The starting design is a nanobody that sits against the ferredoxin subunit of a bacterial biphenyl dioxygenase, using all three CDR loops and part of its framework. Every structure and outcome described here is computed rather than measured.

Target sequence: MALLTVAHVSELSPGEARAVEVGGRAIALFRREEGWYAIDNTCPHRGCPLAEGEVEKFLVTCPCHGSQFDIRTGAVVMPPALAPVRPYRVVVQGEDVQIEVP

Starting nanobody: QVQLQESGGGLVQPGGSLRLSCAASGFTYPPLSMYWVRQAPEKGLEWVSTITLKEGRTYYKDSVKGRFTVSRDNAKNTLYLQMNSLKPEDAAQYYCAAVVFQDDEYISYRGQGTQVTVSS

This is the structural model for those sequences.
């Protein structure tokens, strides 16, 4: 496992999300009032980008067919997706936003 | 206690229409989303359609898009599914479901279902 810097804290405001590539993985990075969260960017239903989804509380809605995931855990909350997405630990070190990847 | 009660199922010929209703009660907070799933005999649950409560966005399984319309009436806490141009493949037990955010968790509820039969 390695912590890799993917952004600076000033690059996203609360409520914003960004797709990042880190450690060969496409990851959706979310900034919320409560903190930073990261999950796989690829929806397991049809591969649509989760970073482009709307977020309410901790629930991201996939833009294609409306699958919903808890961004804290990657758990699927609402179909059509039937499998969770992988969550990643996010660490803020000074101004650096880092994601822990294998 | 949360209850979801579906109604409006029945027997219809191919090409016919049905309107399903789902009366929702007992929620401490309004659901974030409501959706329809269906199950034919000896098959798994299959997602059909979703509506989000805040923005009213709708989503459909590809095979029902253009034939089915999901809607809701927040004042009555009722979810609807208008089903037009019904096909034999649409025959199933249809369930209403809802997702709420409670005690820092997302919780799903599902009703008992209503039967849709499509035959000549």
């Amino acid at each position: 496992m390695a912590l890799l810097t993917v952004a600076h804290v000033s690059e996203l405001s609360p409520g914003e999300a960004r797709a990042v590539e880190v450690g060969g993985r496409a990851i959706a990075l979310f900034r919320r009032e409560e903190g930073w969260y990261a999950i796989d960017n690829t929806c397991p239903h049809r591969g649509c980008p989760l970073a482009e989804g709307e977020v309410e509380k901790f629930l991201v809605t996939c833009p294609c067919h409306g699958s919903q995931f808890d961004i804290r855990t990657g758990a699927v909350v609402m179909p059509p997706a039937l499998a969770p997405v992988r969550p990643y630990r996010v660490v803020v070190q000074g101004e650096d936003v880092q994601i822990e990847v294998p | 206690q949360v209850q979801l009660q579906e109604s409006g199922g029945g027997l219809v010929q191919p090409g016919g229409s049905l309107r399903l209703s789902c009366a929702a009660s007992g929620f401490t907070y309004p659901p974030l989303s409501m959706y329809w799933v269906r199950q034919a005999p000896e098959k798994g649950l299959e997602w059909v359609s979703t509506i989000t409560l805040k923005e009213g966005r709708t989503y459909y399984k590809d095979s029902v898009k253009g034939r089915f319309t999901v809607s809701r009436d927040n004042a009555k806490n009722t979810l609807y599914l208008q089903m037009n141009s019904l096909k034999p493949e649409d025959a199933a037990q249809y369930y209403c479901a809802a997702v709420v955010f409670q005690d820092d968790e997302y919780i799903s509820y599902r009703g008992q279902g209503t039967q849709v039969t499509v035959s000549s």

Residues are numbered sequentially along each chain, without an antibody scheme. CDR1 and the binder's framework Trp47 cover the target loop from Met78 to Pro80. CDR2 lies by the target's Glu54, Thr61 and His65, while CDR3 reaches across its Phe58, Leu59, Arg72 and Val77. Each step makes replacements in the best design so far, called the template, and is judged against it.

What does S33F/F101Y do? The binder's Ser33 hydrogen-bonds to target Gln68 and touches Met78, while its Phe101 rests against target Lys57 and Phe58. The predicted effect is strongly negative. Phe33 meets target Leu59, Gln68 and Met78 but cannot make the hydrogen bond, and binder Val99 loses target Val77. Tyr101 gains a bond to target Arg72, so crowding at position 33 seems the likelier problem.

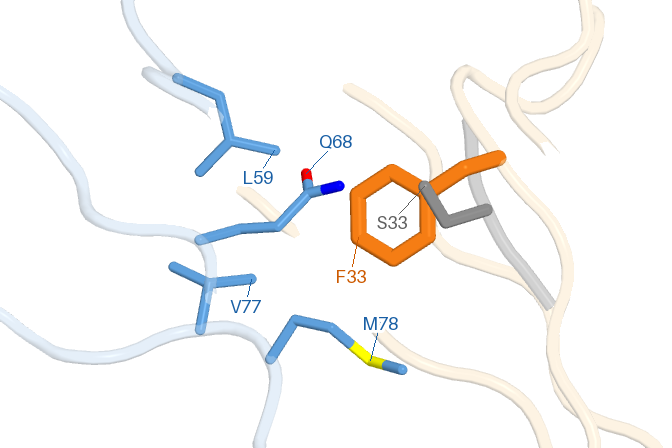
S33F beside target Leu59, Gln68 and Met78, with the old side chain in gray, the new one in orange and target residues in blue. The close-ups each come from a single predicted structure, whose polar contacts are dashed; a bond that most other predictions lack is treated as absent in the text.

How does T50Y/Y59T fare? In CDR2, Thr50 touches target Met78, and Tyr59 lies across target Thr61, His65 and Gly66. This pair has a large negative predicted effect. Tyr50 reaches Thr61 instead of Met78, Thr59 makes no lasting contact, and binder Asp62 loses its hydrogen bond to His65. A ring at position 50 apparently cannot stand in for the one at 59.

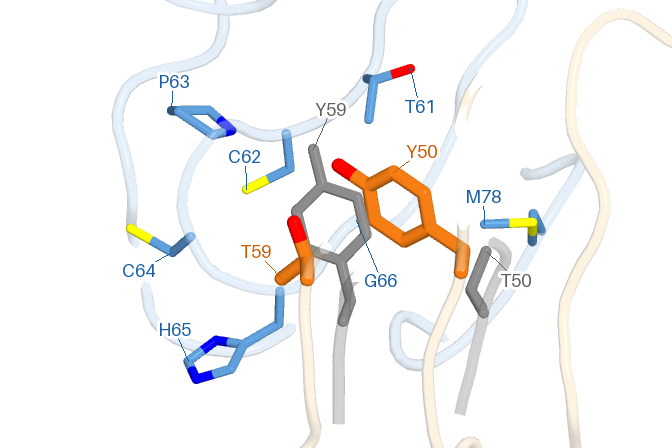
T50Y and Y59T with target Thr61, His65, Gly66 and Met78.

What about S33A/V99I? It removes the hydroxyl that bonds to target Gln68 and enlarges binder Val99, which sits on target Val77 and Met78. The predicted effect is negative. Ile99 keeps the same partners, and Ala33 retains only Met78. The missing hydrogen bond is a plausible cause, though the extra bulk at 99 may contribute.

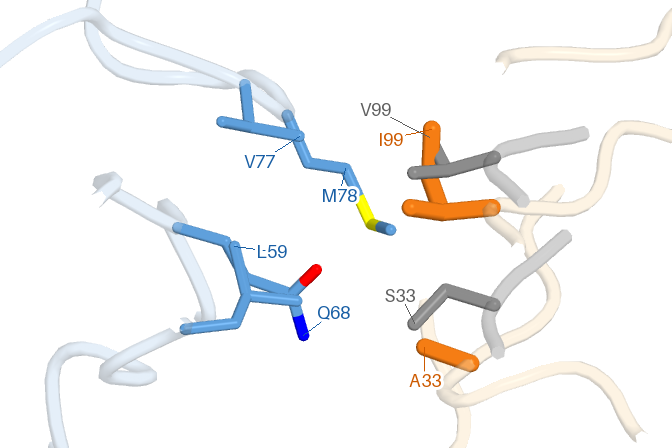
S33A and V99I near target Gln68, Val77 and Met78.

Does L53I/Q102E make a difference? Neither Leu53 in CDR2 nor Gln102 in CDR3 has a consistent partner on the target. The predicted effect is neutral, and the starting design remains the template. The new side chains stay clear of the target too, which probably explains why a change of shape and an added charge pass unnoticed.

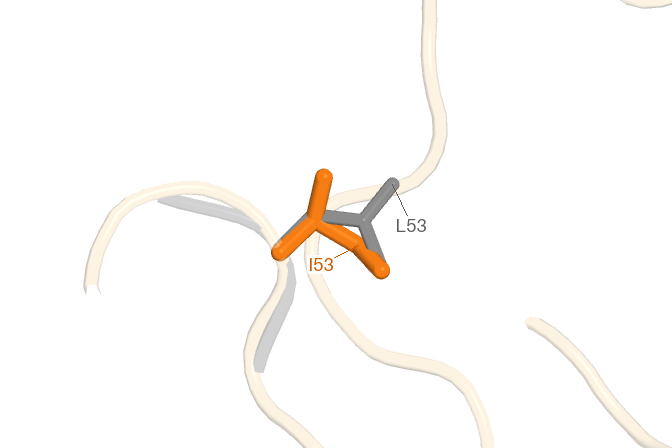
L53I, with no target residue close enough to draw.

What happens with Y106F/S108V? The binder's Tyr106 lies against target Phe58, Leu59, Asp70 and Val77 and hydrogen-bonds to the backbone of the first two. Its Ser108 only grazes Val77. The predicted effect is positive, and both replacements enter the template.

Phe106 keeps those neighbours without the hydrogen bonds, Val108 remains marginal, and binder Leu32 now settles against target Glu56, Lys57 and Leu59. Losing the hydroxyl may let the loops seat more closely, although neither replacement is tested alone.

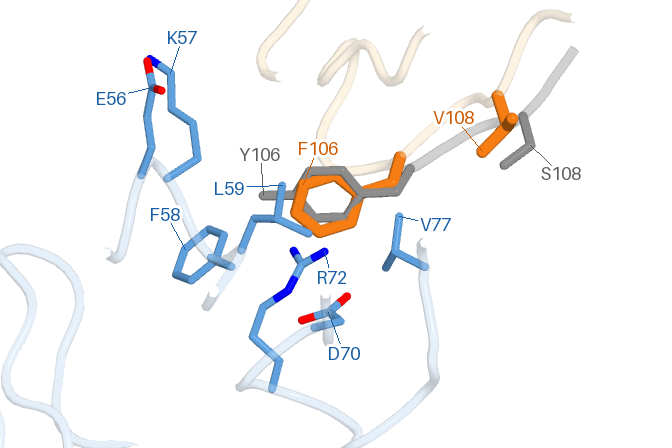
Y106F and S108V with target Phe58, Leu59, Asp70 and Val77.

Where does Y35F/F101R lead? Tyr35 in CDR1 touches target Met78 and Pro79, and binder Phe101 covers target Lys57 and Phe58. Here the predicted effect is strongly negative. Phe35 loses Pro79, while Arg101 keeps both partners but brings a positive charge beside a lysine. Either the shorter reach or that charge could be responsible.

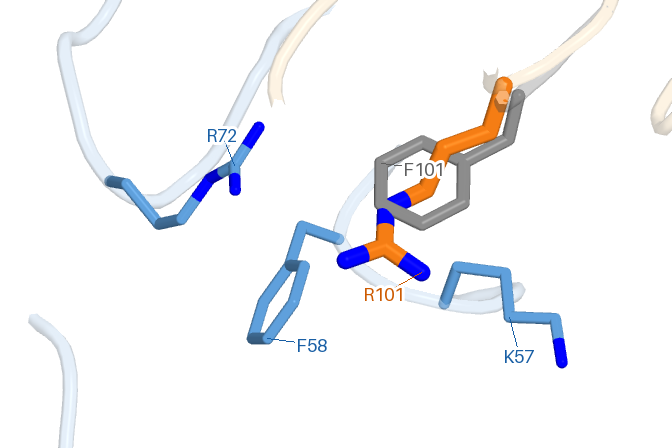
F101R beside target Lys57, Phe58 and Arg72.

What comes of E55S/V108N? The binder's Glu55 sits against target Glu54, another acid, and its Val108 brushes target Val77. The predicted effect is positive, so this variant becomes the template. Ser55 hydrogen-bonds to Glu54, and Asn108 to the backbone of Val77. Both make chemical sense: one trades a likely repulsion for a hydrogen bond, and the other gives a peripheral position a polar partner.

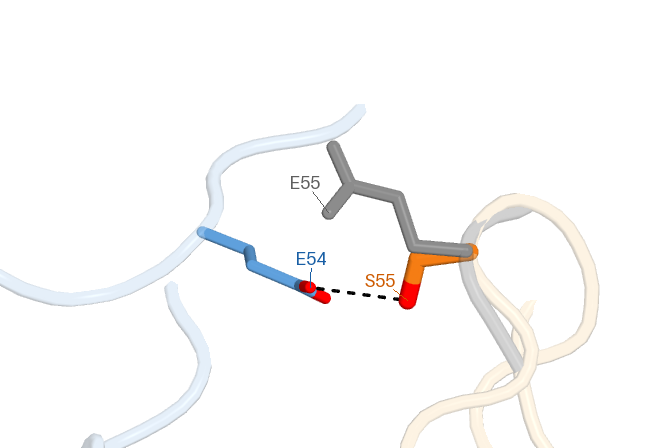
E55S next to target Glu54.

How does the template respond to Y59M/V99S? Its Tyr59 spans target Thr61, His65 and Gly66, and its Val99 meets target Val77 and Met78. The step is strongly negative in its predicted effect. The variant cannot be placed reliably on the target, so there are no new contacts to read. Giving up a flat ring and a nonpolar side chain may weaken two patches at once.

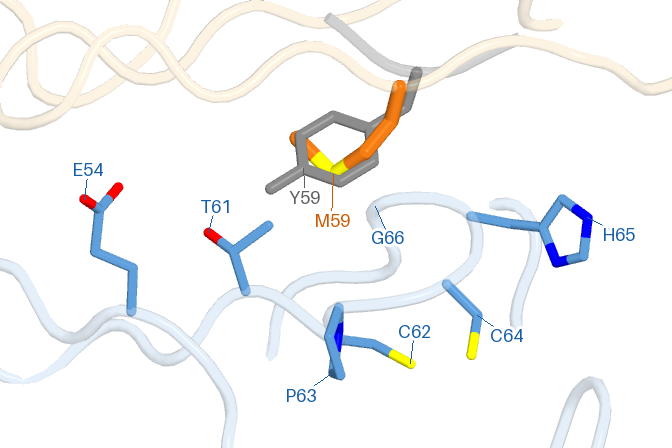
Y59M with target Thr61, Pro63, His65 and Gly66.

And S33D/Y59K? This puts charges in place of the binder serine that bonds to target Gln68 and the tyrosine that lies over target Thr61, His65 and Gly66. The predicted effect is again strongly negative, with no dependable model of the complex. Charged groups are costly to pull out of water, and these sites may offer too little in return.

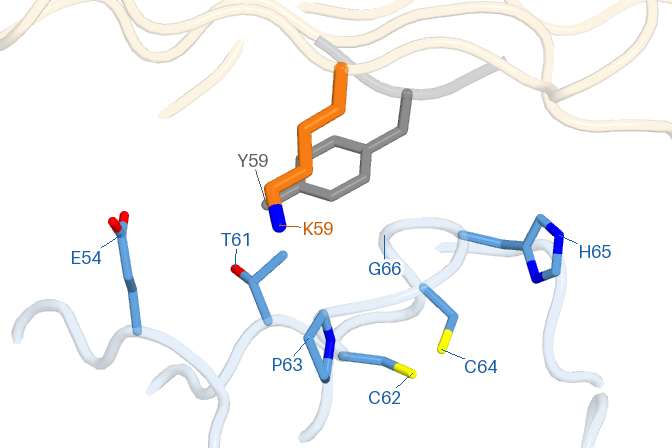
Y59K with target Glu54, Thr61 and His65.

What does T52L/D104Q bring? In the template, Thr52 hydrogen-bonds to target Glu54, and Asp104 holds target Arg72 through a salt bridge and a backbone hydrogen bond. The predicted effect is positive, and the pair is carried forward.

Leu52 now lies against target Glu54 and Thr61, while Gln104 keeps only the backbone bond. The leucine's broader nonpolar surface may outweigh the lost polar contacts, since salt bridges exposed to water often contribute little.

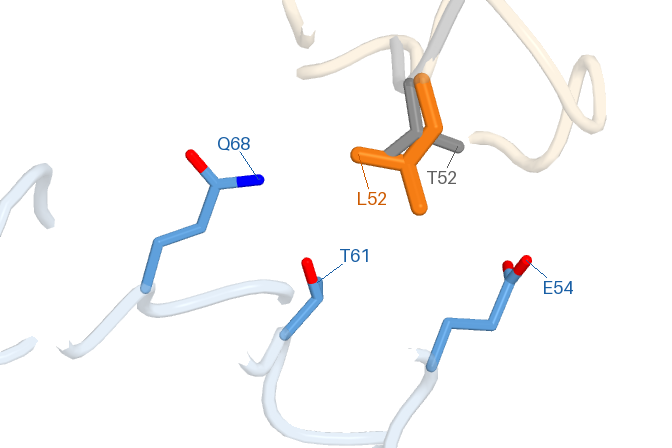
T52L among target Glu54, Thr61 and Gln68.

What follows from F106L/N108F? The binder's Phe106 contacts target Phe58, Leu59, Asp70 and Val77, and its Asn108 bonds to the Val77 backbone. A negative effect is predicted. Leu106 reaches only Leu59 and Asp70, Phe108 finds no stable partner, and binder Tyr35 slips off target Pro79. The leucine seems to fill the site less fully, and the new ring does not compensate.

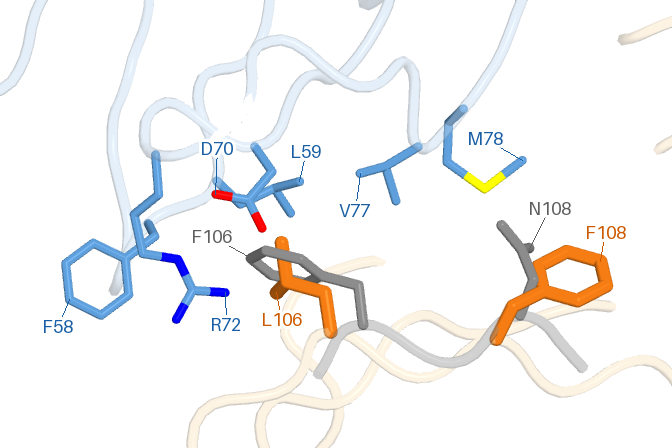
F106L and N108F near target Phe58, Leu59, Asp70 and Val77.

How does L32Y/L52K play out? The binder's Leu32 touches target Glu56, Lys57 and Leu59, and its Leu52 touches target Glu54 and Thr61. The predicted effect is negative. Lys52 forms salt bridges with both glutamates and a hydrogen bond to Thr61, but Tyr32 misses Lys57, and binder Lys54, Ser55 and Tyr59 all give up contacts. Attractive charge pairs may not pay if they displace their neighbours' interactions.

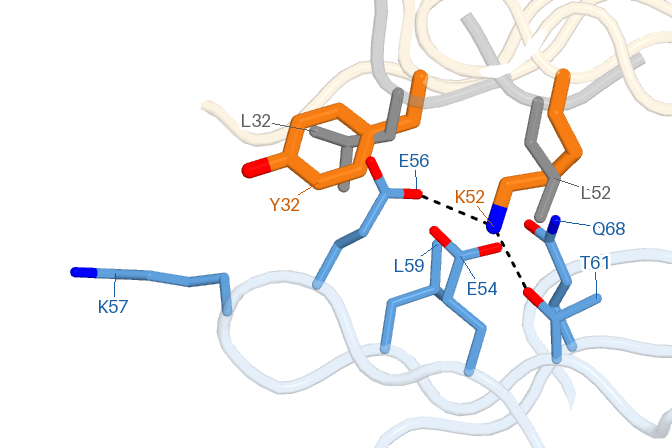
L32Y and L52K with target Glu54, Glu56, Lys57 and Thr61.

What of Y35M/F106W? The binder's Tyr35 rests on target Met78 and Pro79, and its Phe106 on target Phe58, Leu59, Asp70 and Val77. The prediction is essentially unchanged, and the template stays. Both new residues keep those partners, and Trp106 adds a hydrogen bond to Asp70. However, binder Thr50 loses Met78 and binder Asn108 its backbone bond, so gains and losses may cancel.

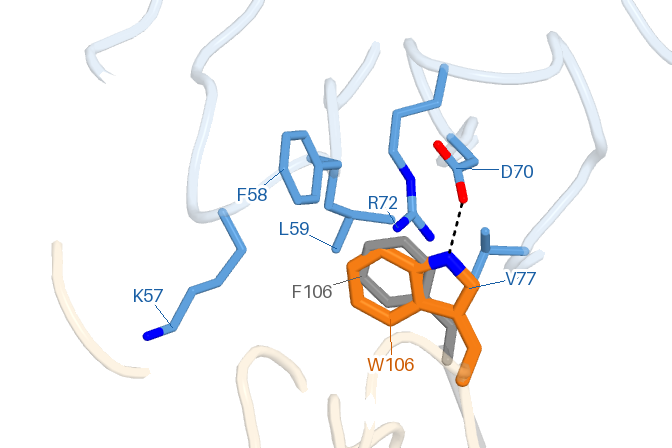
F106W against target Phe58, Leu59, Asp70 and Val77.

How does Y59N/F106Y compare? The binder's Tyr59 by now covers target Pro63 as well as Thr61, His65 and Gly66, while its Phe106 occupies the patch around target Leu59. The predicted effect is negative by a wide margin. Asn59 bonds to the backbone of target Cys64 but retains only His65 of the old partners. Tyr106 regains its backbone bonds, and binder Leu32 leaves target Lys57 and Leu59. That echoes the earlier link between this hydroxyl and loop seating, though the lost ring at 59 may matter more.

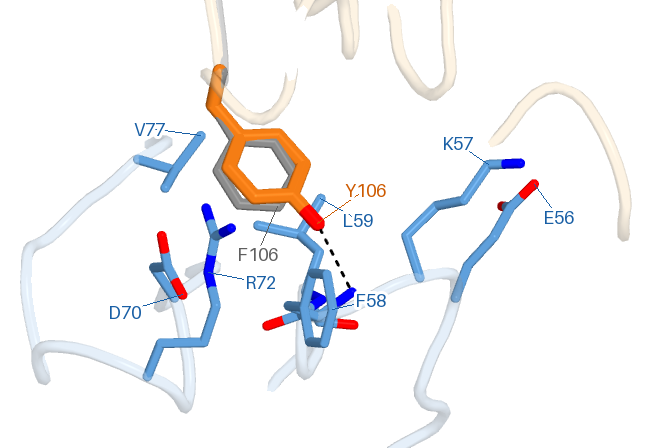
F106Y with target Lys57, Phe58, Leu59 and Asp70.

Does Y35M/F101Y shift anything? The binder's Tyr35 contacts target Met78 and Pro79, and its Phe101 contacts target Lys57 and Phe58. The predicted effect is about neutral, so neither replacement is kept. Tyr101 preserves both contacts, while Met35 holds only Met78, which binder Thr50 loses. Methionine again looks tolerable at 35, and either ring seems to serve at 101.

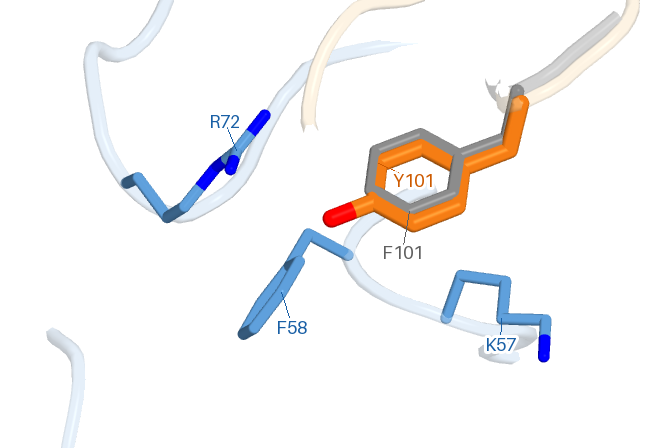
F101Y beside target Lys57, Phe58 and Arg72.

What is the result of F101R/Q104D? The binder's Phe101 leans on target Lys57 and Phe58, and its Gln104 makes a backbone hydrogen bond to target Arg72. The predicted effect comes out negative. Arg101 loses Phe58 and sits near the like charge of Lys57, while Asp104 keeps the backbone bond without recovering its salt bridge. The binder's Leu32 and Leu52 also shed contacts. Repulsion and the missing ring are both plausible causes.

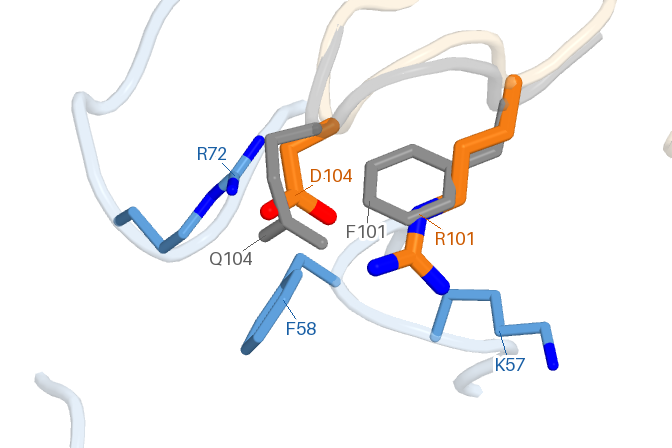
F101R and Q104D near target Lys57, Phe58 and Arg72.

What does Y35W/F101V do? It enlarges the binder residue on target Met78 and Pro79 and shrinks the one on target Lys57 and Phe58. A strongly negative effect is predicted. Trp35 misses Pro79, Val101 misses Phe58, and binder Val99 comes away from Met78. Tryptophan may be too bulky for its site and valine too short for the other.

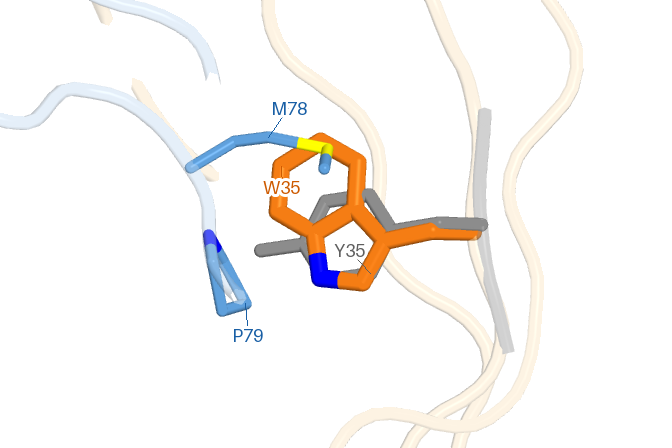
Y35W with target Met78 and Pro79.

How does Y35E/F106R turn out? The binder's Tyr35 lies on target Met78 and Pro79, and its Phe106 among target Phe58, Leu59, Asp70 and Val77. The predicted effect is strongly negative, and no trustworthy arrangement of the two proteins emerges. Arginine could in principle pair with Asp70, but both sites are largely nonpolar and probably suit charges poorly.

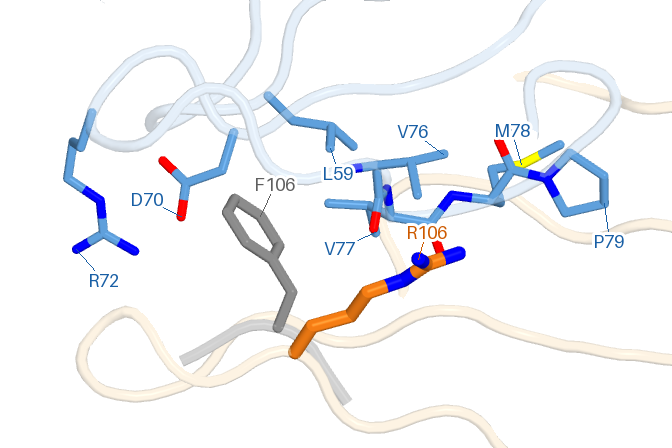
F106R laid onto the template's pose, with target Leu59, Asp70, Arg72 and Val77.

The best design in the series is therefore the template carrying T52L/E55S/D104Q/Y106F/S108N. It is predicted to be far better than the start, and its interface is modelled with confidence.

Final nanobody: QVQLQESGGGLVQPGGSLRLSCAASGFTYPPLSMYWVRQAPEKGLEWVSTILLKSGRTYYKDSVKGRFTVSRDNAKNTLYLQMNSLKPEDAAQYYCAAVVFQDQEFINYRGQGTQVTVSS

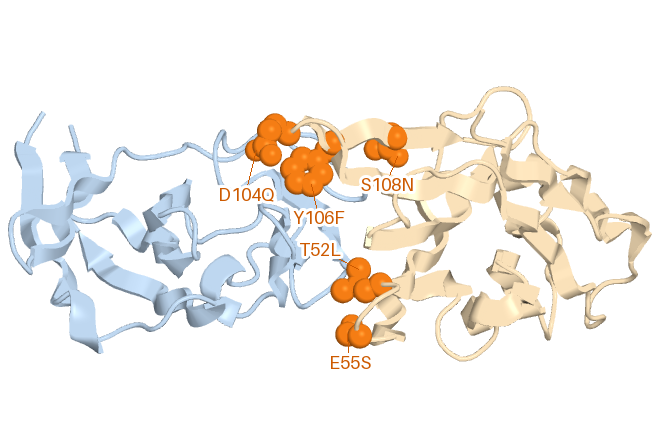
The whole final complex, with the target in pale blue, the binder in pale orange and the side chains that differ from the start as orange spheres.

The predictions favor a binder built around aromatic contacts. These are Tyr59 over the target's Thr61 to Gly66 stretch, phenylalanine or tyrosine at 101 against target Lys57 and Phe58, and phenylalanine at 106 by target Leu59 and Val77, where tryptophan also appears acceptable. The target's Val77 to Pro80 loop is covered by binder Trp47, Thr50, Val99 and Tyr35, with methionine tolerated at 35.

Around these, the favored binder has leucines at 32 and 52, a glutamine at 104 that keeps the backbone bond to target Arg72, and small neutral hydrogen-bonding residues: Ser33 for target Gln68, Ser55 for target Glu54 and Asn108 for the target's Val77 backbone. The predictions disfavor removing the rings at 59, 101 or 106, adding bulk at 33 or 35, putting charges on nonpolar patches, and placing like charges beside target Glu54 or Lys57. Because every step pairs two replacements, these preferences for single positions remain inferences.